# Reshaping an antibody interface with cardiac myosin-binding protein C

The target was an Ig-like C2-type domain of human cardiac myosin-binding protein C.

Target sequence: PVLITRPLEDQLVMVGQRVEFECEVSEEGAQVKWLKDGVELTREETFKYRFKKDGQRHHLIINEAMLEDAGHYALCTSGGQALAELIVQEK

Starting antibody Fv, numbered sequentially along each chain: VH: EVQLVESGAEVKKPGSSVKVSCKASGGSFRNSAFSWVRQAPGQGLEWMGRIIPIYGLIRYAQKFQGRVTITADESTSTAYMELSSLRSEDTAVYYCARNIEGELYTPSAYWGQGTTVTVSS VL: QSALTQPASVSGSLGQSVTISCTGTSSDLEYLDPLSWYQQHPGKAPNLMIYDDKRPSGVSNRFSGSKSGNTASLTISGLQAEDEADYYCSSYTSNNVWVFGGGTKLTVL

Structure prediction before any mutation:
């Protein structure tokens, strides 16, 4: 199974700021799923998300955070789940 | 298939404004990012700003903040850039450009033909 | 003065390789992400050649890109006469704007 070796961290940002969730897993090239509030993020419904994979590190990037982006984000692997909260505040 | 057609050349006096249009066809207008980039004669490319219509997200380069207004009209699939308080150094070719499909924060892959704006008295 | 620094010019002979550098000089360009390279021939709109380390469809495999931290490189192998053009790097910043480098004129000898 693919294990989480570095978890996600909670984030607090202002509207319009960049958010990057980073998670490290035990295997290079692992297949993972990103979820928001329990629902898998898909390209068709999540144009603003950028997904990056660099060896064992996995990134979810929101370049311009909006209030509706707040919530709980997860990265799921065959061996575990990392979870963190995004809080977005108005300026 | 994605095609960007800009409005025609303009000659303007100092202190006036210019509004350049960019008609897009092909692809999804609403789910794309449209940037404006200008190039003065013999000079490099200069990014001016960008609009992402689906979210109404607009950003301007600091140099142009307060003088540039970028808008989009989804019903006509047209992006606009208006530059006010024109000076002679605003003489340039103004390009509109659209990003790569699939993600909103990808580089500009589709470019208009450019609109020449000349500012002279 | 661009926050992305490129050499003003580079040259190479037909069939050789050249590399054009691009370096971020401000804190909002500590990482060049995403990073792109454009080719521009006189009188024409820019043409996207490289997005990070990938080539868009239709771009010759003679063009390759790499990046690390605040630095990126465009390499053109097997130089041909039509490669003579201006080349610009561009990067998204942490302030949510794009920036272009100052441009590099490539001369093919």
């Amino acid at each position: 199974p693919v294990l989480i070796t570095r978890p996600l961290e909670d984030q607090l940002v202002m509207v319009g700021q960049r958010v990057e969730f980073e998670c490290e897993v035990s295997e290079e090239g692992a297949q993972v799923k990103w979820l928001k509030d329990g629902v898998e993020l898909t390209r068709e419904e999540t144009f603003k998300y950028r997904f990056k994979k660099d060896g064992q590190r996995h990134h979810l990037i929101i370049n311009e955070a909006m209030l509706e982006d707040a919530g709980h984000y997860a990265l799921c692997t065959s061996g575990g789940q990392a979870l963190a909260e995004l809080i977005v505040q108005e300026k | 298939e994605v095609q960007l057609v800009e409005s025609g050349a303009e000659v303007k006096k100092p202190g006036s404004s210019v509004k350049v249009s960019c008609k897009a066809s092909g692809g999804s207008f609403r789910n794309s990012a449209f940037s404006w980039v200008r190039q003065a004669p013999g000079q490099g490319l200069e990014w001016m700003g960008r609009i992402i219509p689906i979210y109404g997200l607009i950003r301007y380069a600091q140099k142009f903040q307060g003088r540039v207004t970028i808008t989009a009209d989804e019903s006509t699939s047209t992006a606009y850039m208006e530059l006010s308080s024109l000076r002679s150094e605003d003489t340039a070719v103004y390009y509109c450009a659209r990003n790569i499909e699939g993600e909103l924060y990808t580089p500009s892959a589709y470019w208009g033909q450019g609109t020449t704006v000349t500012v002279s008295s | 003065q661009s926050a992305l620094t490129q050499p003003a010019s580079v040259s190479g002979s037909l069939g050789q390789s050249v590399t054009i550098s691009c370096t971020g000089t401000s804190s909002d360009l500590e990482y060049l992400d995403p990073l792109s390279w454009y080719q521009q021939h006189p009188g024409k709109a820019p043409n996207l050649m490289i997005y990070d380390d990938k080539r868009p469809s239709g771009v010759s495999n003679r063009f390759s890109g790499s990046k690390s931290g605040n630095t990126a490189s465009l390499t053109i192998s097997g130089l041909q006469a039509e490669d003579e053009a201006d080349y610009y790097c561009s990067s998204y910043t942490s302030n949510n704007v794009w920036v272009f480098g100052g441009g590099t004129k490539l001369t093919v000898l």

Every structure and every verdict on binding here came from computation rather than measurement.

## The CDR-H3 loop

The first variant had serine in place of VH Glu103, which had formed a salt bridge with target Arg43. The bottom line was improved predicted binding, and this became the working design. The serine hydrogen-bonded to the backbone of target Phe47 and rested against target Arg50. A small polar side chain may have fitted this spot well enough to outweigh the lost charge pair.

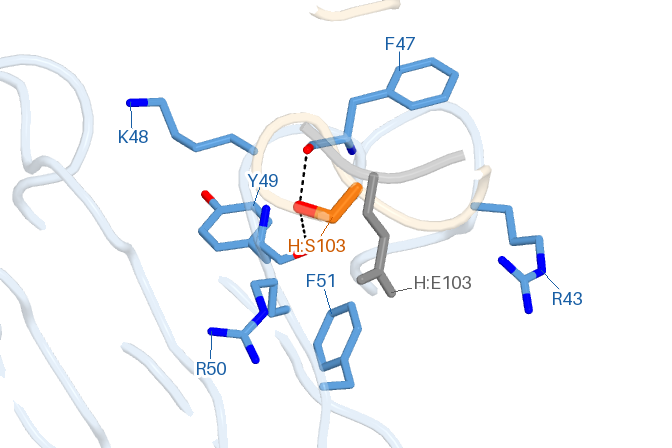
Serine (orange) in place of VH Glu103 (gray), with target residues including Arg43, Phe47 and Arg50 in blue. The close-ups each come from a single predicted structure, whose polar contacts are dashed; the discussion ignores those that don't recur across predictions.

Next came threonine in place of VH Tyr105, which had lain against target Asn63 and Glu64 and hydrogen-bonded to the latter. In this variant, the binder's modelled hold was far weaker. The threonine touched target Glu64 and bonded to the Phe47 backbone, but the antibody shifted and VH Ser103 lost its contacts. The large ring had probably helped position the loop.

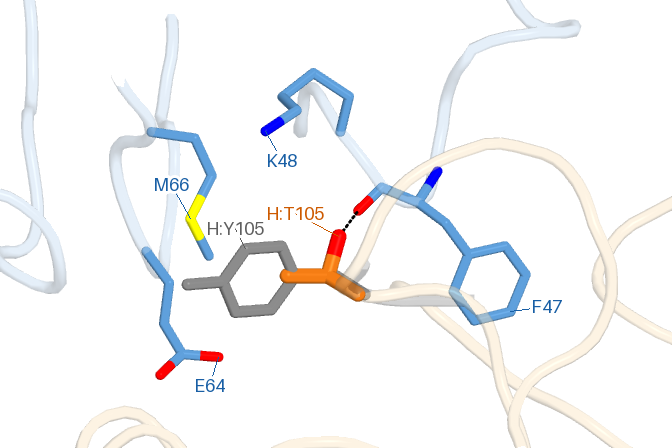
Threonine in place of VH Tyr105, with target Phe47 and Glu64 and the old binder overlaid on the new pose.

Histidine was then tried in place of VH Ser103, the neighbor of target Phe47 and Arg50. When it was introduced into the working design, predicted binding was greatly weakened. No reliable binding arrangement emerged, so contacts could not explain the loss.

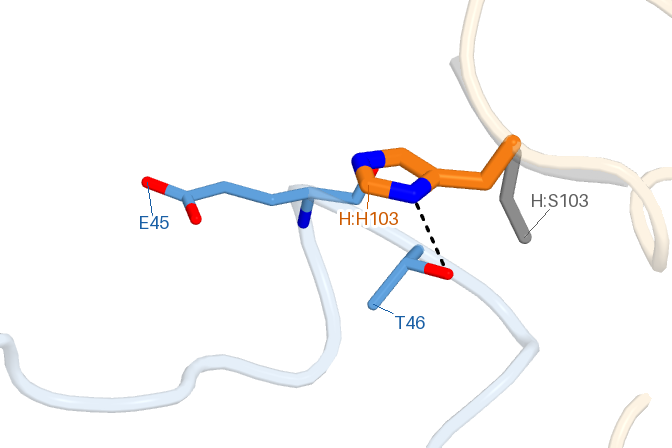
Histidine in place of VH Ser103, overlaid near target Glu45 and Thr46.

## Loops around target Phe47, Arg50 and Glu64

One variant combined leucine in place of VH Asn31, tryptophan in place of VL Asp52 and tyrosine in place of VL Asn96. The originals had, respectively, touched target Phe47, paired with Arg50, and contacted Gly16 and Glu64. The complex was predicted to hold together far less tightly than the working design's. Its geometry was uncertain, though trading a salt bridge and a hydrogen bond for bulky rings was a plausible cost.

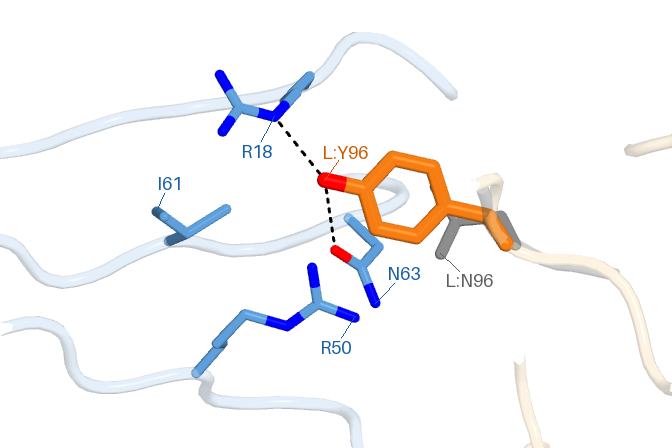
Tyrosine in place of VL Asn96, overlaid near target Arg18, Arg50 and Asn63.

Another had arginine in place of VH Asn31, serine in place of VH Leu57 and glycine in place of VL Pro34. The asparagine had met target Phe47, the leucine had grazed target Glu64 and Met66, and the proline had leaned on target Arg50. The expected grip was much looser than before. The antibody could not be placed with confidence; glycine may have made CDR-L1 too flexible, but its effect was not isolated.

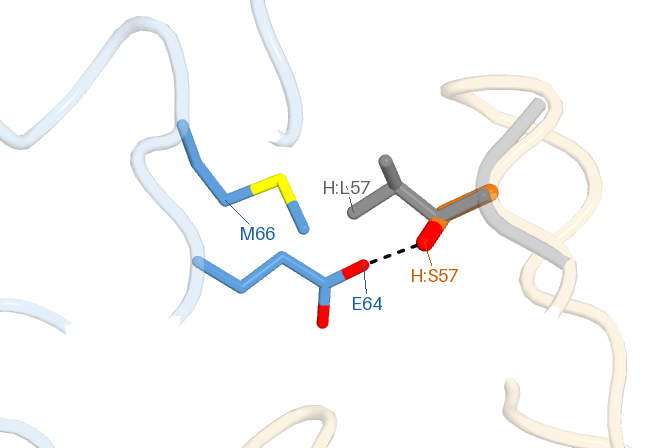
Serine in place of VH Leu57, overlaid near target Glu64 and Met66.

Tyrosine in place of VH Arg59, lysine in place of VH Leu104 and methionine in place of VH Tyr105 followed. The arginine had formed a salt bridge with target Glu64, the leucine had held target Phe47, and the old tyrosine had covered target Asn63 and Glu64. When these went into the binder, computed affinity fell sharply. No dependable pose remained, perhaps because contacts at both target Phe47 and Glu64 were disturbed.

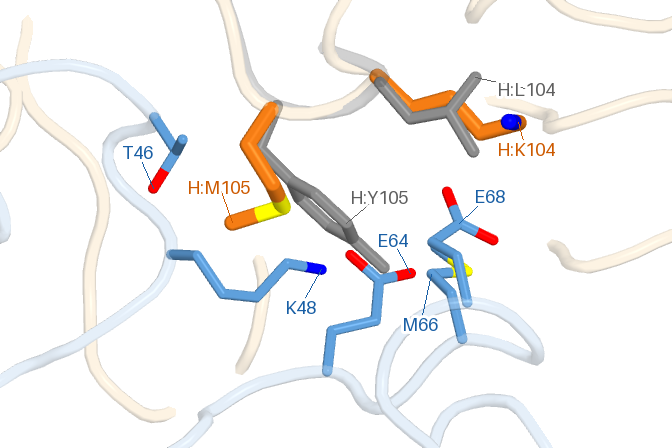
Methionine in place of VH Tyr105 and lysine in place of VH Leu104, overlaid near target Lys48, Glu64 and Met66.

## The surface around target Asn63 and Met66

Histidine in place of VH Ser103 returned, now with leucine in place of VL Tyr92. The serine had contacted target Phe47 and Arg50, and the tyrosine target Asn63. The bottom line was roughly unaffected predicted binding, and the pair was not kept. Both new residues only brushed those partners, while VH Leu57 settled against target Glu64 and Met66. Since histidine alone had fared badly, the smaller VL residue apparently helped the interface accommodate it.

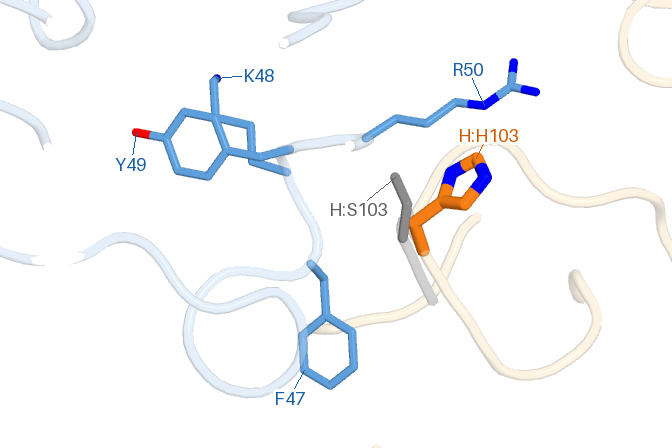
Histidine in place of VH Ser103, with target Phe47 through Arg50.

The next variant had only histidine in place of VL Tyr92, the ring beside target Asn63. Here the binder's modelled hold was weaker. The histidine gained a hydrogen bond to target Asn63, but VH Ser103 lost its contacts and VL Asp52 lost its salt bridge to target Arg50. The local gain seemingly did not cover the distant losses.

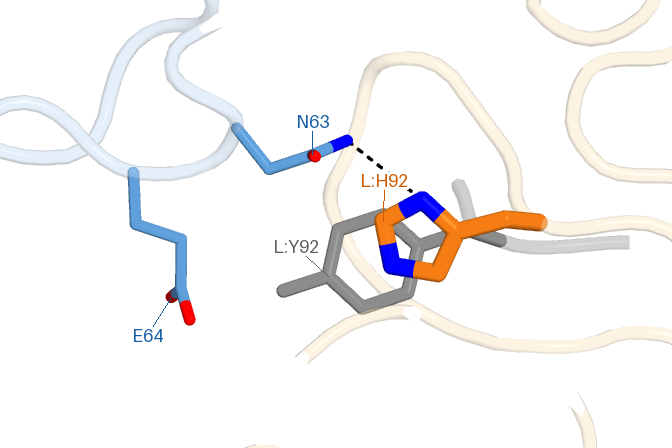
Histidine in place of VL Tyr92, with target Asn63 and Glu64.

Serine in place of VH Leu104 was paired with glycine in place of VL Pro34, altering residues that had rested on target Phe47 and Arg50, respectively. When these entered the working design, predicted binding was severely weakened. No trustworthy pose was found. Both substitutions removed nonpolar surface and may have loosened their loops.

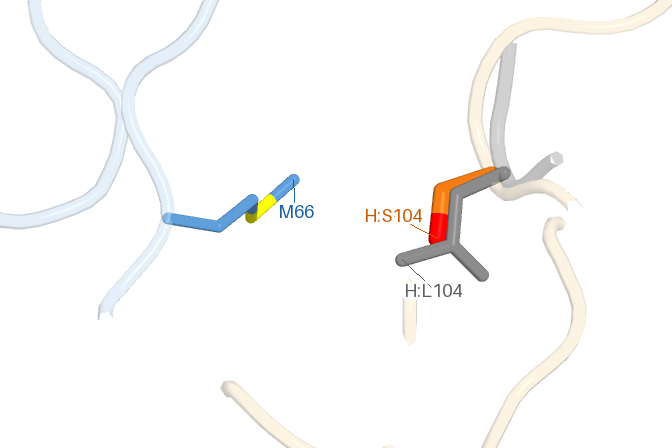
Serine in place of VH Leu104, overlaid near target Met66.

Histidine in place of VH Leu57 changed a residue that had only skimmed target Glu64 and Met66. The modelled complex bound slightly less tightly than the working design's. The histidine pressed against target Met66 while VH Tyr55 let go of it, suggesting that one contact had merely displaced another.

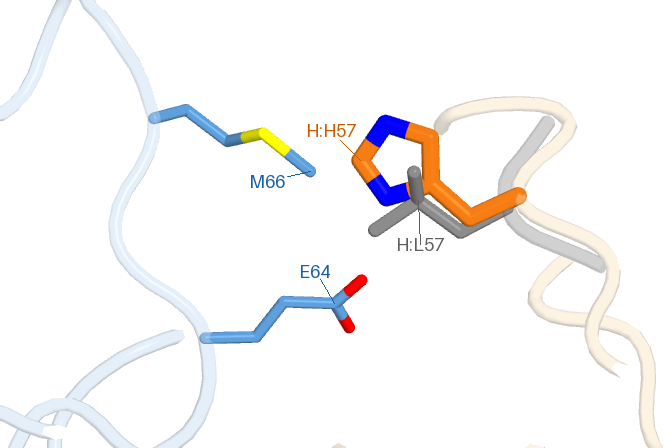
Histidine in place of VH Leu57, with target Glu64 and Met66.

Isoleucine in place of VH Leu104 came with leucine in place of VL Asn96. The old leucine had shared a backbone hydrogen bond with target Phe47, and the asparagine had contacted target Gly16 and Glu64. The predicted grip was about as tight as before, and neither substitution was retained. The antibody shifted, setting the isoleucine on target Glu64 and Met66 and the new leucine on target Asn63 and Glu64. Fresh nonpolar contacts with target Val15 and Leu67 may have offset losses at Phe47.

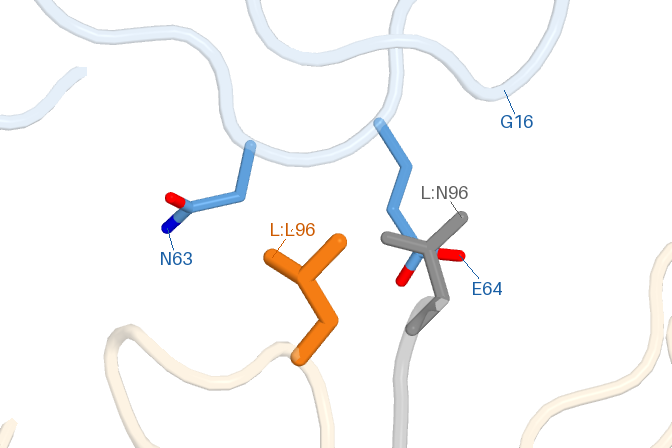
Leucine in place of VL Asn96, with target Gly16, Asn63 and Glu64.

## CDR-H1 and CDR-L3

Histidine in place of VH Asn31, arginine in place of VL Tyr92 and histidine in place of VL Asn96 altered contacts with target Phe47, Asn63, and Gly16 and Glu64, respectively. When these were put into the binder, expected affinity fell. The antibody docked differently: VH His31 had no stable partner, VL His96 met target Asn63 and Glu64, and VL Arg92 reached target Phe47. That arginine also lay near target Arg50, a possible source of repulsion.

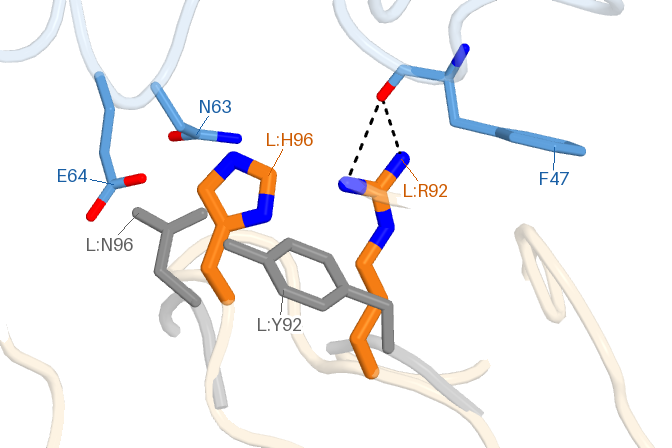
Histidine in place of VL Asn96 and arginine in place of VL Tyr92, overlaid near target Phe47, Asn63 and Glu64.

Arginine in place of VH Asn31, beside target Phe47, was next joined by threonine in place of VL Tyr92, beside target Asn63. The bottom line was poorer predicted binding. The arginine kept its contact and added a salt bridge to target Glu44, but the threonine hardly reached target Asn63. Hydrogen bonds lost by VH Ser103 and VL Asn96 may have tipped the balance.

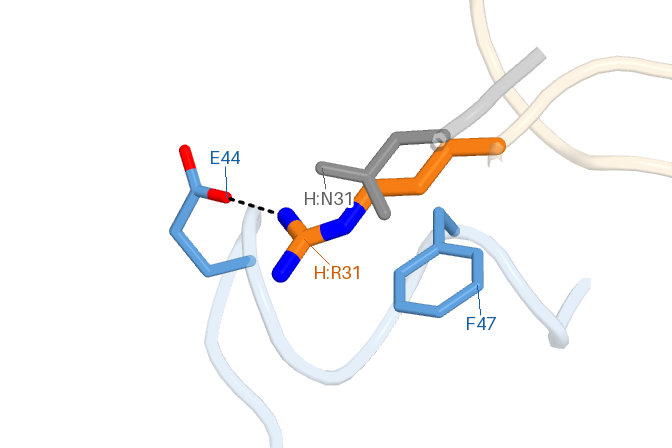
Arginine in place of VH Asn31, with target Glu44 and Phe47.

Arginine in place of VH Asn31 was then combined with histidine in place of VH Ser103 and leucine in place of VL Tyr92. Between them, the old residues had touched target Phe47, Arg50 and Asn63. In this variant the modelled hold was stronger, and it became the working design. VH Arg31, His103 and Ile54 gathered around target Phe47, the histidine also met target Arg50, and the leucine grazed target Asn63. Only the arginine separated this from the earlier neutral histidine and leucine pair, so it helped in this setting, perhaps by enclosing target Phe47 more fully.

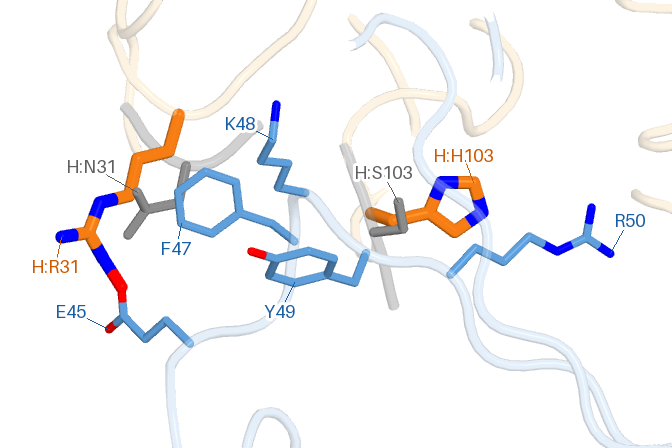
Histidine in place of VH Ser103 and arginine in place of VH Asn31, with target Phe47 and Arg50.

## CDR-H3 and the target's basic patch

The following variant had isoleucine in place of VH Leu104, leucine in place of VH Tyr105 and glutamine in place of VL Asp33. The VH pair had engaged target Phe47, Asn63 and Glu64, while the aspartate had formed salt bridges with target Arg50 and Lys52. The complex was predicted to be far less tight than the working design's. Its pose was unresolved; losing the ring, the charge or both could have been responsible.

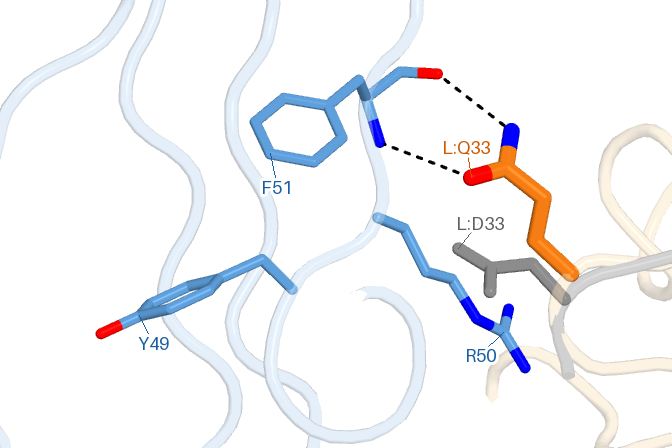
Glutamine in place of VL Asp33, overlaid near target Tyr49, Arg50 and Phe51.

Serine was restored in place of VH His103, which had lain against target Phe47 and Arg50. The computed grip was looser than before. The serine made only glancing contacts and did not recover its earlier hydrogen bond. The better residue at this position evidently depended on the accompanying substitutions.

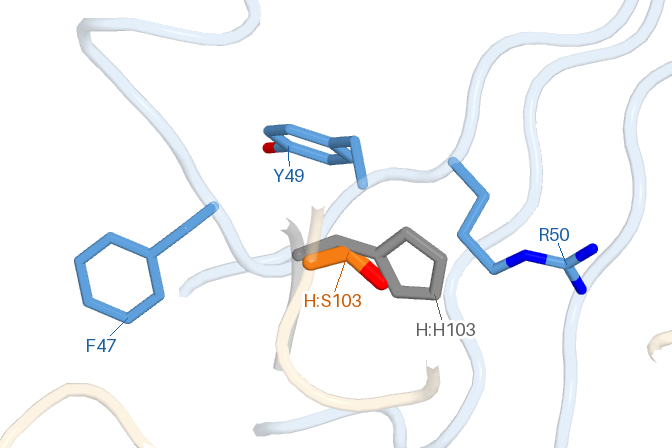
Serine in place of VH His103, with target Phe47, Tyr49 and Arg50.

Threonine in place of VH Ile58, which had no lasting target contact, accompanied arginine in place of VL Ser94, which had brushed target Arg18. When both went into the binder, predicted affinity rose slightly, and they were carried forward. The threonine just reached target Glu64, and the arginine lay against target Arg18 despite their like charges. Added packing may have outweighed repulsion, but neither substitution was tested alone.

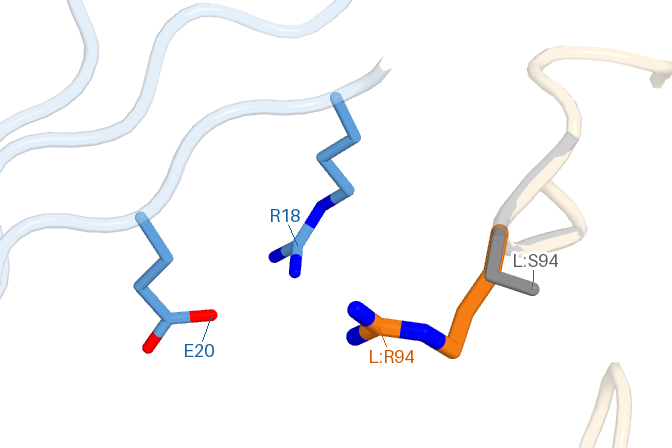
Arginine in place of VL Ser94, with target Arg18 and Glu20.

Lysine in place of VH Arg31, asparagine in place of VL Asp33 and valine in place of VL Arg94 changed the partners of target Phe47, Arg50 and Lys52, and Arg18, respectively. The bottom line was much poorer predicted binding. In a different pose, the lysine found no steady partner, the asparagine moved to target Arg43 and Glu44, and the valine met target Arg50 and Asn63. Removing the negative charge may have released an anchor, though the three effects could not be separated.

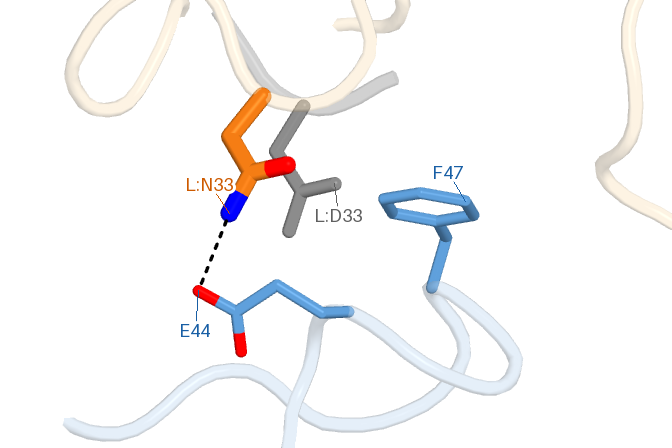
Asparagine in place of VL Asp33, overlaid near target Glu44 and Phe47.

## The whole interface

The best design carried VH Arg31, Thr58 and His103 with VL Leu92 and Arg94, and was predicted to bind far better than the starting antibody. Its interface was modelled with moderate confidence.

Final sequence: VH: EVQLVESGAEVKKPGSSVKVSCKASGGSFRRSAFSWVRQAPGQGLEWMGRIIPIYGLTRYAQKFQGRVTITADESTSTAYMELSSLRSEDTAVYYCARNIEGHLYTPSAYWGQGTTVTVSS VL: QSALTQPASVSGSLGQSVTISCTGTSSDLEYLDPLSWYQQHPGKAPNLMIYDDKRPSGVSNRFSGSKSGNTASLTISGLQAEDEADYYCSSLTRNNVWVFGGGTKLTVL

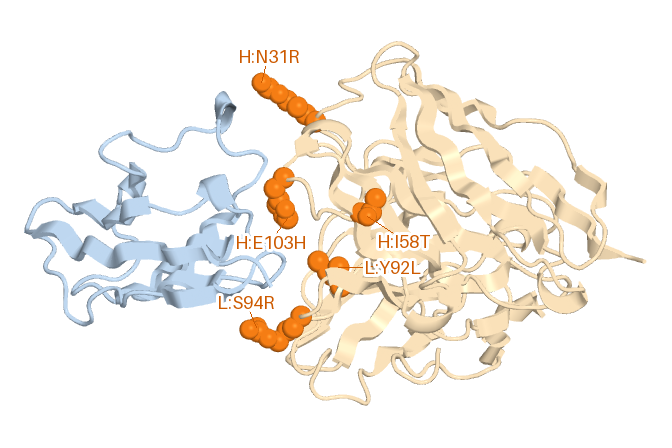
The final complex, with the target pale blue, the binder pale orange and side chains that differ from the start as orange spheres.

The predictions favored surrounding target Phe47 with nonpolar or aromatic side chains at VH 54, 55 and 104, plus arginine at VH 31 and histidine at VH 103. Those last two worked as a set with VL Leu92; the histidine alone was strongly disfavored. Around target Asn63 and Glu64, the favored design kept positive charges at VH 50 and 59, a hydrogen-bonding ring at VH 105 and an amide at VL 96. It also kept an acidic side chain at VL 33, facing target Arg50 and Lys52.

The predictions argued against replacing VH Tyr105 and, on the evidence of combined substitutions only, against neutralizing VL Asp33 or putting glycine at VL 34. They also cautioned against gaining one hydrogen bond or salt bridge at the expense of contacts elsewhere.